Target, acetolactate synthase from Donghicola: MSVVRISVFVALFGAATTAAGQEGAPTVPSGLDLSLQEVILENLPDGKVQARYRYLAPDLADAGYDRVAGDFPALCDQYALPELTGQGHDVAHIILSMSDRPVVFGDSDPEAVQFFEAFSVTDATCVWEAF

Starting nanobody: QVQLQESGGGLVQAGGSLRLSCAASGSIISSNTMGWYRQAPGKEREFVAAINPGGITKYADSVKGRFTISRDNAKNTVYLQMNSLKPEDTAVYYCAVRNLEQGRNHYWGQGTQVTVSS

Here is the predicted structure of the unmutated complex.
């Protein structure tokens, strides 16, 4: 099993030279200000991919889960899955997180407000994973 | 390290009620979906109920309408209220979490026995 870590850099020149490299903040139902901190890809034994999209949301603590709950399926269906399939990945799972401050992947920060949701990909659609 | 400790199991007559508790370490409950599985002798562990950080719940069909999952973030505790208990609810009940920061594997408590007598 291989784990691939992809840091997303804001590439201002990419936005100026092409429209395809959209690095802007995603538009989500809550209207909350989000930015993508990191994408982590993991190759699974069957050749499929598990992807982790880690978002920063500075106002997350004030917003609370209830306000952002609908953002997770929107991020999955409208941003993460289309990007991954456009890159040619056969996607099995997408894990999304929001954090009010940067947290290194794998670390604990008891001061951070974070929420995590997981989706399975079925018929080119994100489905909330049963527990 | 995730640590989960169940309590509240016991012997109860059919039609009775029990409330299970799951105390968790750290802030895991407020950030992740938590839930309950159960395992009867000779059977596979089966899903019972789950609750996400926003309070959205999911139940196995066999318990819907009788069981209620809830959580108290201040106490880092998840509850399972079990009403109208039946002998087929007899099982060891496990609290579980998927710590999605670390992967998709479940972490389990040690379990608490629920026995429903007819």
């Amino acid at each position: 099993m291989s784990v691939v870590r992809i840091s997303v850099f804001v590439a201002l020149f990419g936005a100026a030279t092409t429209a395809a490299g959209q690095e802007g903040a995603p538009t989500v139902p809550s209207g909350l200000d989000l930015s993508l901190q990191e994408v982590i890809l993991e190759n699974l034994p069957d050749g499929k991919v598990q992807a982790r999209y880690r978002y920063l949301a500075p106002d997350l603590a004030d917003a609370g889960y209830d306000r952002v709950a609908g953002d997770f399926p929107a991020l999955c269906d409208q941003y993460a899955l289309p990007e991954l399939t456009g890159q040619g990945h056969d996607v099995a799972h997408i894990i999304l997180s929001m954090s009010d401050r940067p947290v290194v992947f794998g670390d604990s920060d008891p001061e951070a407000v974070q929420f995590f949701e997981a989706f399975s990909v079925t018929d080119a659609t994100c489905v909330w994973e049963a527990f | 390290q995730v640590q989960l400790q169940e309590s509240g199991g016991g012997l109860v007559q059919a039609g009775g009620s029990l409330r299970l508790s799951c105390a968790a370490s750290g802030s895991i409950i407020s950030s992740n979906t938590m839930g309950w599985y159960r395992q009867a002798p000779g059977k596979e562990r089966e899903f019972v109920a789950a609750i996400n950080p926003g309070g959205i719940t999911k139940y196995a069909d066999s318990v819907k309408g009788r069981f209620t999952i809830s959580r108290d973030n201040a106490k880092n505790t998840v509850y399972l209220q079990m009403n109208s208990l039946k002998p087929e609810d007899t099982a060891v009940y496990y609290c579980a979490v998927r710590n999605l920061e670390q992967g998709r594997n479940h972490y389990w408590g040690q379990g608490t026995q629920v026995t429903v007598s007819s």

The site spans target strands bearing Arg52, His93, Ile95 and Gln114 to Ala118, helical Tyr65, and the chain's end, Trp128 to Phe131. Numbering is sequential, not by antibody convention. Every structure and outcome here is a prediction, with no measurement behind it.

## Step 1

Problem: Binder Val97 grazes target Phe131; Leu100 lies against target Phe116, Glu117 and Ala118. After Val97→Leu + Leu100→Phe, does binding go down?

Solution: Yes, predicted binding falls. No reliable pose emerges, so contacts cannot explain why.

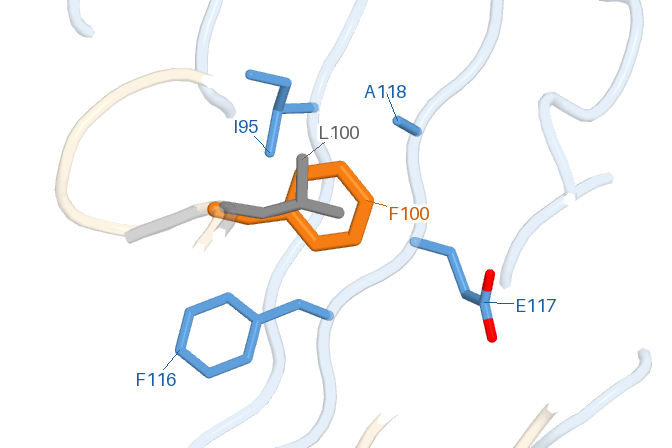
Leu100→Phe, old side chain gray and new orange, with target Ile95, Phe116, Glu117 and Ala118 in blue. Dashes in these pictures mark polar contacts in a single prediction; the text follows the consensus of the predictions, so the two can differ.

## Step 2

Problem: Binder Pro53 touches target Tyr65 and Phe115; Ile56 has no lasting contact. True or false: Pro53→Phe + Ile56→Leu boosts affinity.

Solution: True, predicted affinity rises sharply, and this becomes the working design. Phe53 meets target Tyr65, Leu56 reaches target Trp128, and binder Asn52 gains a hydrogen bond to target Glu117. Covering aromatic surface probably helps, though neither substitution can be credited alone.

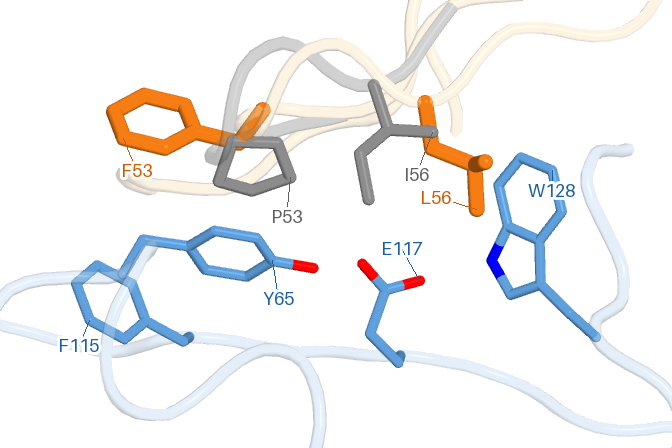
Pro53→Phe + Ile56→Leu with target Tyr65, Phe115, Glu117 and Trp128.

## Step 3

Problem: Binder Arg98 and Arg104 both form salt bridges with target Glu129. Where does Arg98→Ile + Arg104→Leu stand against the working design?

Solution: Behind it, as modelled. Ile98 touches target Phe131, and Leu104 target Gln50 and Ile95. Removing both of the acid's charged partners may be the cost.

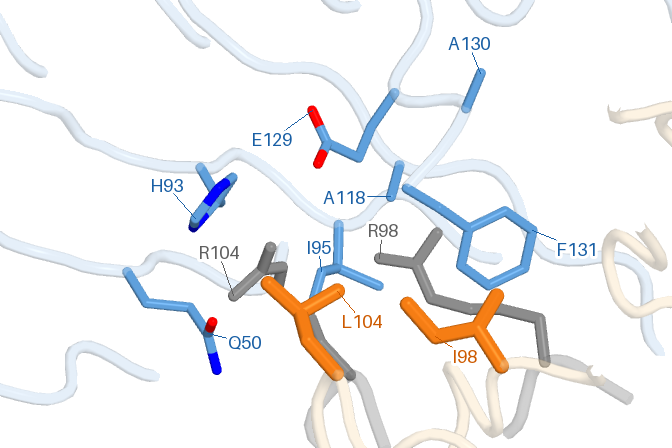
Arg98→Ile + Arg104→Leu with target Gln50, Ile95, Glu129 and Phe131.

## Step 4

Problem: Binder Gly35 scarcely reaches target Phe131; Leu100 covers target Phe116 to Ala118. Does Gly35→Arg + Leu100→Trp compromise recognition?

Solution: Yes, severely in the prediction. Trp100 trades target Glu117 for Ile95. Arg35 hydrogen-bonds to the backbone of target Phe131, which loses its packing against binder Tyr37, Phe47 and Ala96, suggesting a crowded pocket.

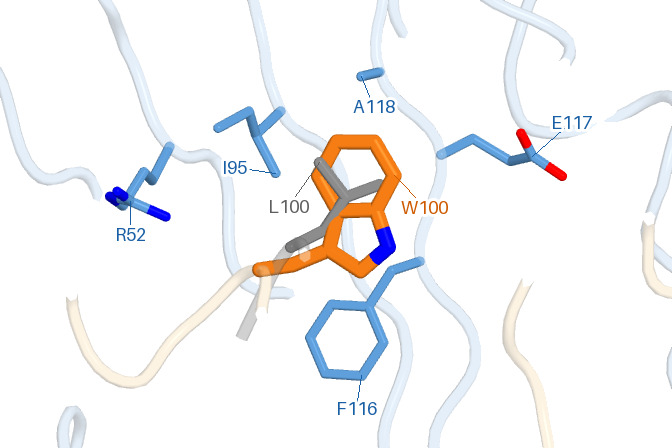
Leu100→Trp with target Arg52, Ile95 and Phe116 to Ala118.

## Step 5

Problem: Binder Ser31 touches target Phe115 and hydrogen-bonds to the adjacent Phe116 backbone. Which binds more strongly, Ser31→Arg or the working design?

Solution: The working design, by prediction. Arg31 gives up both contacts for a hydrogen bond to target Ala112's backbone, probably being too long to sit against the strand.

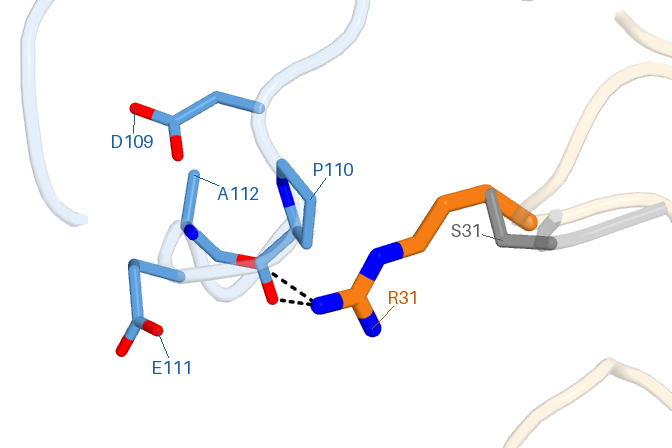
Ser31→Arg, the old binder overlaid on the new pose, with target Asp109 to Ala112.

## Step 6

Problem: Binder Arg98 engages target Glu129 by salt bridge, the Glu129 and Ala130 backbone by hydrogen bonds, and Phe131 by packing. Does Arg98→Asn gain or lose affinity?

Solution: It gains predicted affinity and is kept. Asn98 retains only target Phe131, while binder Thr33 reaches target Ala130 and binder Ser30 bonds to target Gln114's backbone. A compact polar residue may let the surfaces settle together, outweighing the salt bridge.

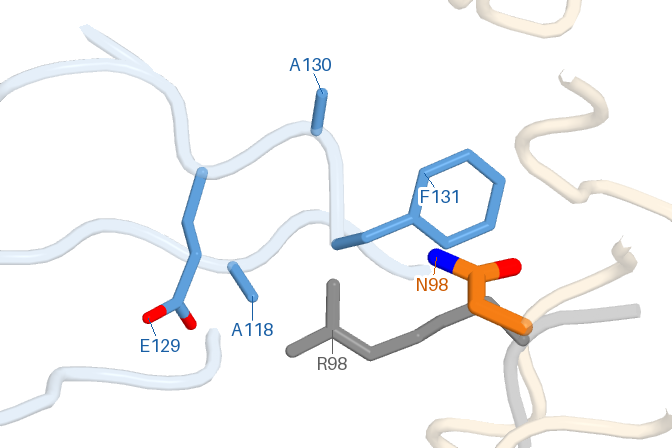
Arg98→Asn with target Glu129, Ala130 and Phe131.

## Step 7

Problem: Binder Leu100 and Glu101 both rest on target Phe116. After Leu100→Tyr + Glu101→Asn, does binding drop?

Solution: Yes, computed binding drops, although Tyr100 hydrogen-bonds to the target backbone at Glu129, and Asn101 at Gly106 and Asp107. New hydrogen bonds may not repay the cost of stripping water from polar groups.

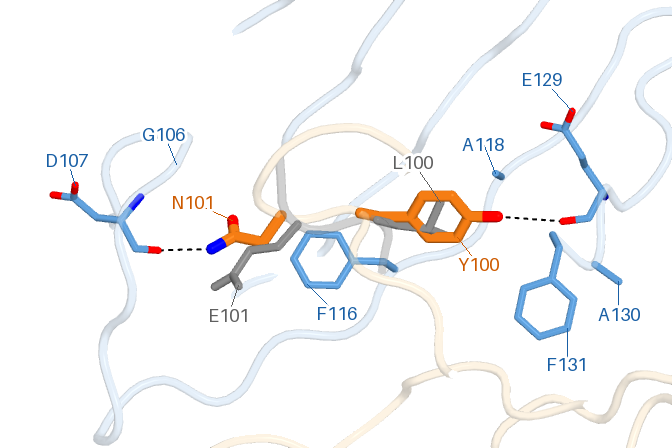
Leu100→Tyr + Glu101→Asn with target Gly106, Asp107, Phe116 and Glu129.

## Step 8

Problem: Binder His106 leans on target Phe131. True or false: His106→Phe raises affinity.

Solution: False; predicted affinity falls steeply. The ring contact survives, but binder Arg104 stops packing against target His93 and Ile95, and binder Gly103 loses target Arg52. Histidine may help position the CDR3 loop.

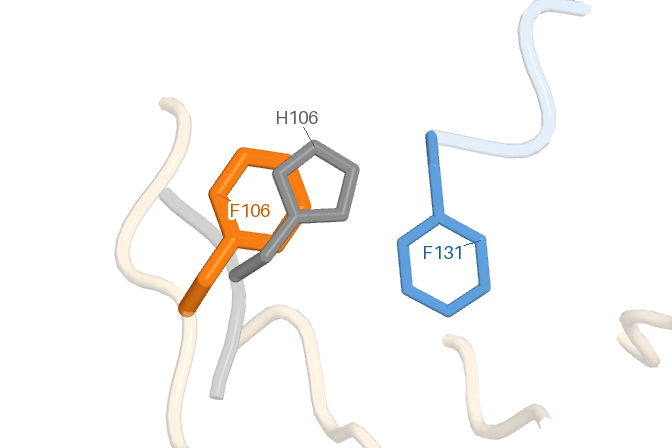
His106→Phe with target Phe131.

## Step 9

Problem: Binder Arg104 lies across target Gln50, His93 and Ile95, hydrogen-bonding to His93 and pairing with Glu129. Where does Arg104→Ile stand?

Solution: Far behind the working design in predicted binding. Ile104 still touches target His93 and Ile95, so arginine's reach and polar bonds appear to be what is missed.

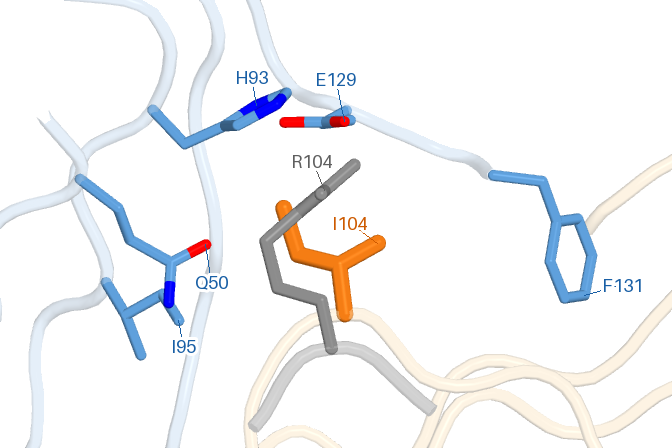
Arg104→Ile with target Gln50, His93, Ile95 and Glu129.

## Step 10

Problem: Binder Gln102 hydrogen-bonds to target Gly106, and Gly103's backbone to target Arg52. Does Gln102→Ser + Gly103→Tyr compromise recognition?

Solution: Yes, modelled recognition suffers greatly. Tyr103 reaches target Leu44, Gln50 and His93, but Ser102 only brushes target Arg52, and both original bonds vanish. The loop may need glycine's flexibility, glutamine's length, or both.

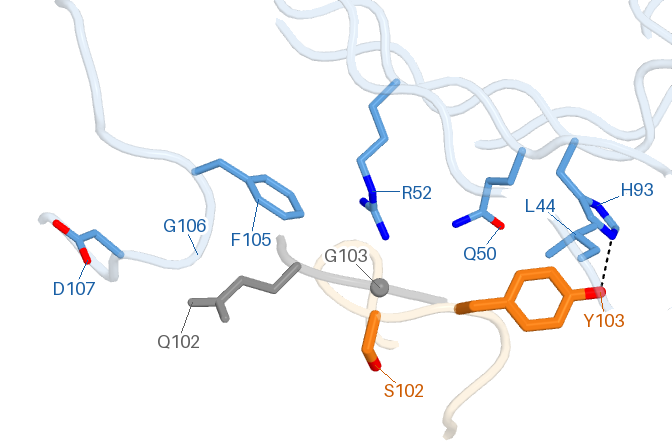
Gln102→Ser + Gly103→Tyr with target Leu44, Gln50, Arg52, His93 and Gly106.

## Step 11

Problem: Binder Ser31 contacts target Tyr65, Phe115 and Phe116; Leu100 covers target Phe116 to Ala118. Which binds more strongly, Ser31→Glu + Leu100→Lys or the working design?

Solution: The working design is predicted stronger. Glu31 loses the hydrogen bond to target Phe116, and Lys100 swings toward target Ile95, Glu129 and Phe131. Its new salt bridge apparently cannot replace the original fit along the strand.

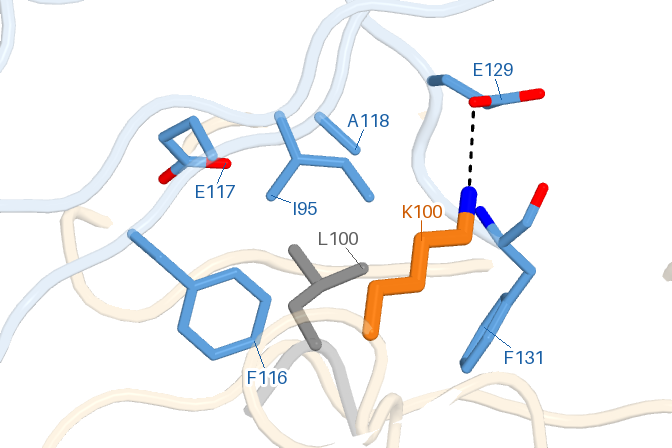
Leu100→Lys with target Ile95, Phe116, Glu129 and Phe131.

## Step 12

Problem: Binder Asn98 touches target Phe131. Does Asn98→Ile gain or lose affinity?

Solution: It loses predicted affinity. Ile98 keeps that contact, but binder Thr33 loses target Ala130. A branched, nonpolar residue may fit poorly beside the target's polar backbone.

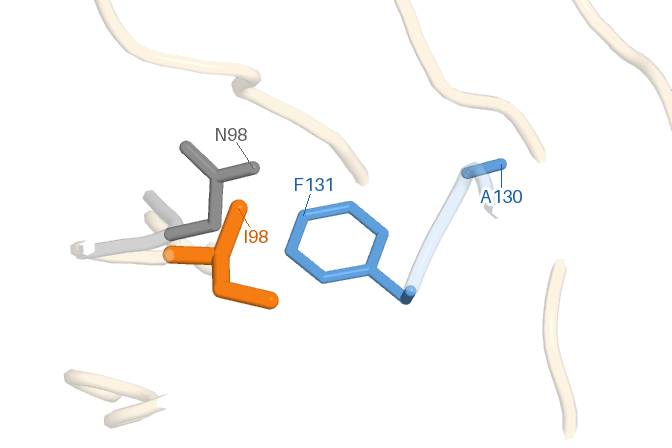
Asn98→Ile with target Ala130 and Phe131.

## Step 13

Problem: Binder Ala96 lines the pocket holding target Phe131. After Ala96→Val, does binding go down?

Solution: No, predicted binding goes up, and valine is kept. The contact partners are unchanged; two extra methyl groups plausibly fill spare room beside the ring.

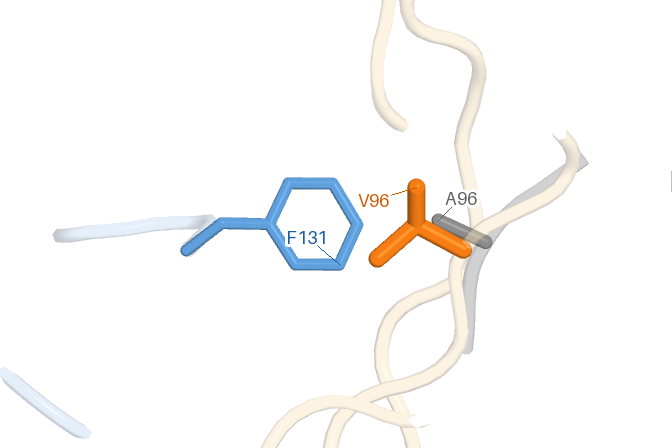
Ala96→Val with target Phe131.

## Step 14

Problem: Binder Leu100 still covers target Phe116 to Ala118. True or false: Leu100→Tyr alone boosts affinity.

Solution: False; computed affinity declines. Tyr100 exchanges target Phe116 and Glu117 for Ile95, and binder Gly103 and Arg104 each lose a hydrogen bond. The larger ring probably displaces the loop.

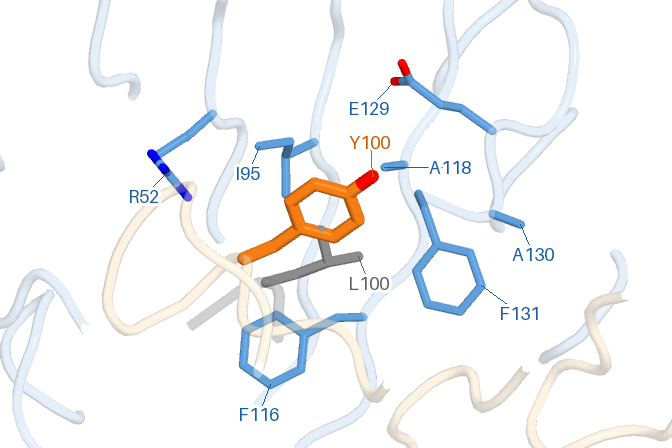
Leu100→Tyr with target Arg52, Ile95, Phe116 and Ala118.

## Step 15

Problem: Binder Thr57 only skims target Trp128. Where does Thr57→Asp stand?

Solution: About level with the working design in the prediction, so threonine stays. Asp57 is equally marginal, which probably explains the indifference.

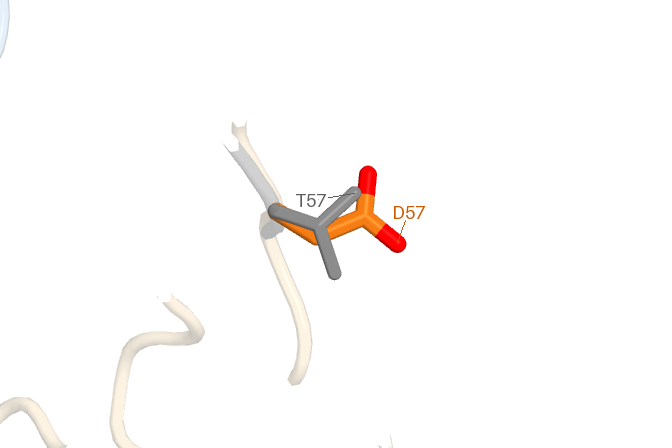
Thr57→Asp, with no target residue near enough to draw.

## Step 16

Problem: Binder Asn98 touches target Phe131, now alongside binder Val96. Does Asn98→Ile compromise recognition in this setting?

Solution: Yes, predicted recognition weakens again. Ile98 keeps the contact, but binder Ser30 loses target Gln114 and binder Ser31 loses target Tyr65, suggesting that position 98 influences how CDR1 sits.

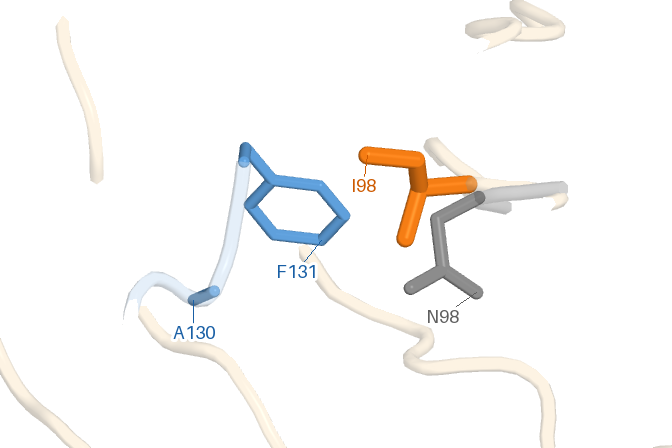
Asn98→Ile beside target Ala130 and Phe131.

## Step 17

Problem: Binder Glu101 touches target Phe116, and its backbone bonds to target Arg52. Which binds more strongly, Glu101→Met or the working design?

Solution: Neither; their predictions look equivalent, and glutamate stays. Met101 loses the bond but keeps the packing, so charge seems unimportant here.

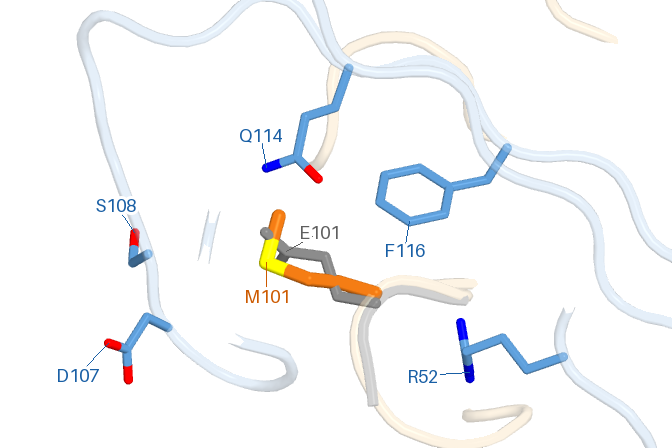
Glu101→Met with target Arg52 and Phe116.

## Step 18

Problem: Binder Thr33 touches target Trp128, Ala130 and Phe131. Does Thr33→Ser gain or lose affinity?

Solution: Neither; predicted affinity is about unchanged, and threonine stays. Ser33 loses target Trp128, perhaps offset by a new hydrogen bond from binder Asn98 to target Ala130's backbone.

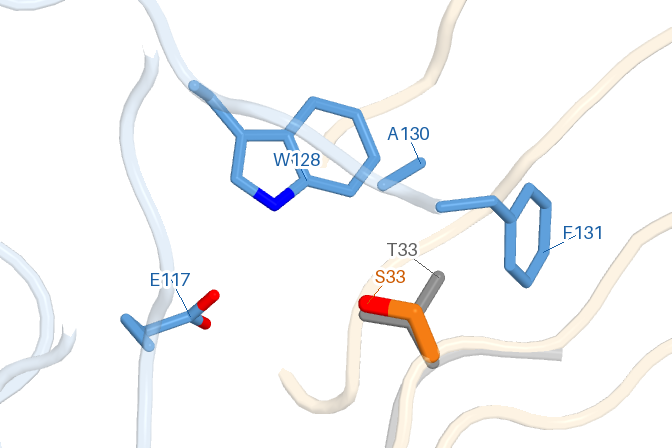
Thr33→Ser with target Trp128, Ala130 and Phe131.

## What the target wants

The best design carries Pro53→Phe + Ile56→Leu + Ala96→Val + Arg98→Asn and is predicted to bind far better than the start: QVQLQESGGGLVQAGGSLRLSCAASGSIISSNTMGWYRQAPGKEREFVAAINFGGLTKYADSVKGRFTISRDNAKNTVYLQMNSLKPEDTAVYYCVVNNLEQGRNHYWGQGTQVTVSS

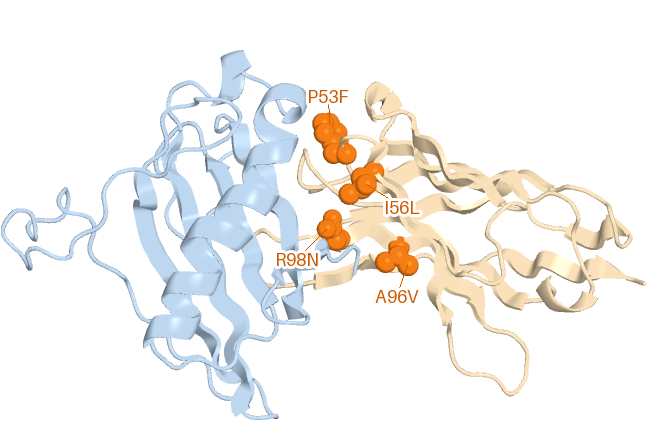
The final complex, target pale blue and binder pale orange, with substituted side chains as orange spheres.

The predictions favor a snug pocket around target Phe131, lined by binder Tyr37, Phe47, Val96, His106 and a compact, polar Asn98. They also favor hydrophobic cover for target Tyr65 and Trp128, supplied jointly by binder Phe53 and Leu56.

Along the target's strands, they favor a binder with small Ser31, aliphatic Leu100, the Gln102–Gly103 pair, and Arg104 reaching target His93 and Glu129. Binder positions 33, 57 and 101 tolerate the substitutions tried. The predictions argue against long charged residues at binder position 31, aromatics at 100, isoleucine at 98 or 104, and phenylalanine at 106, even where these preserve packing or add contacts.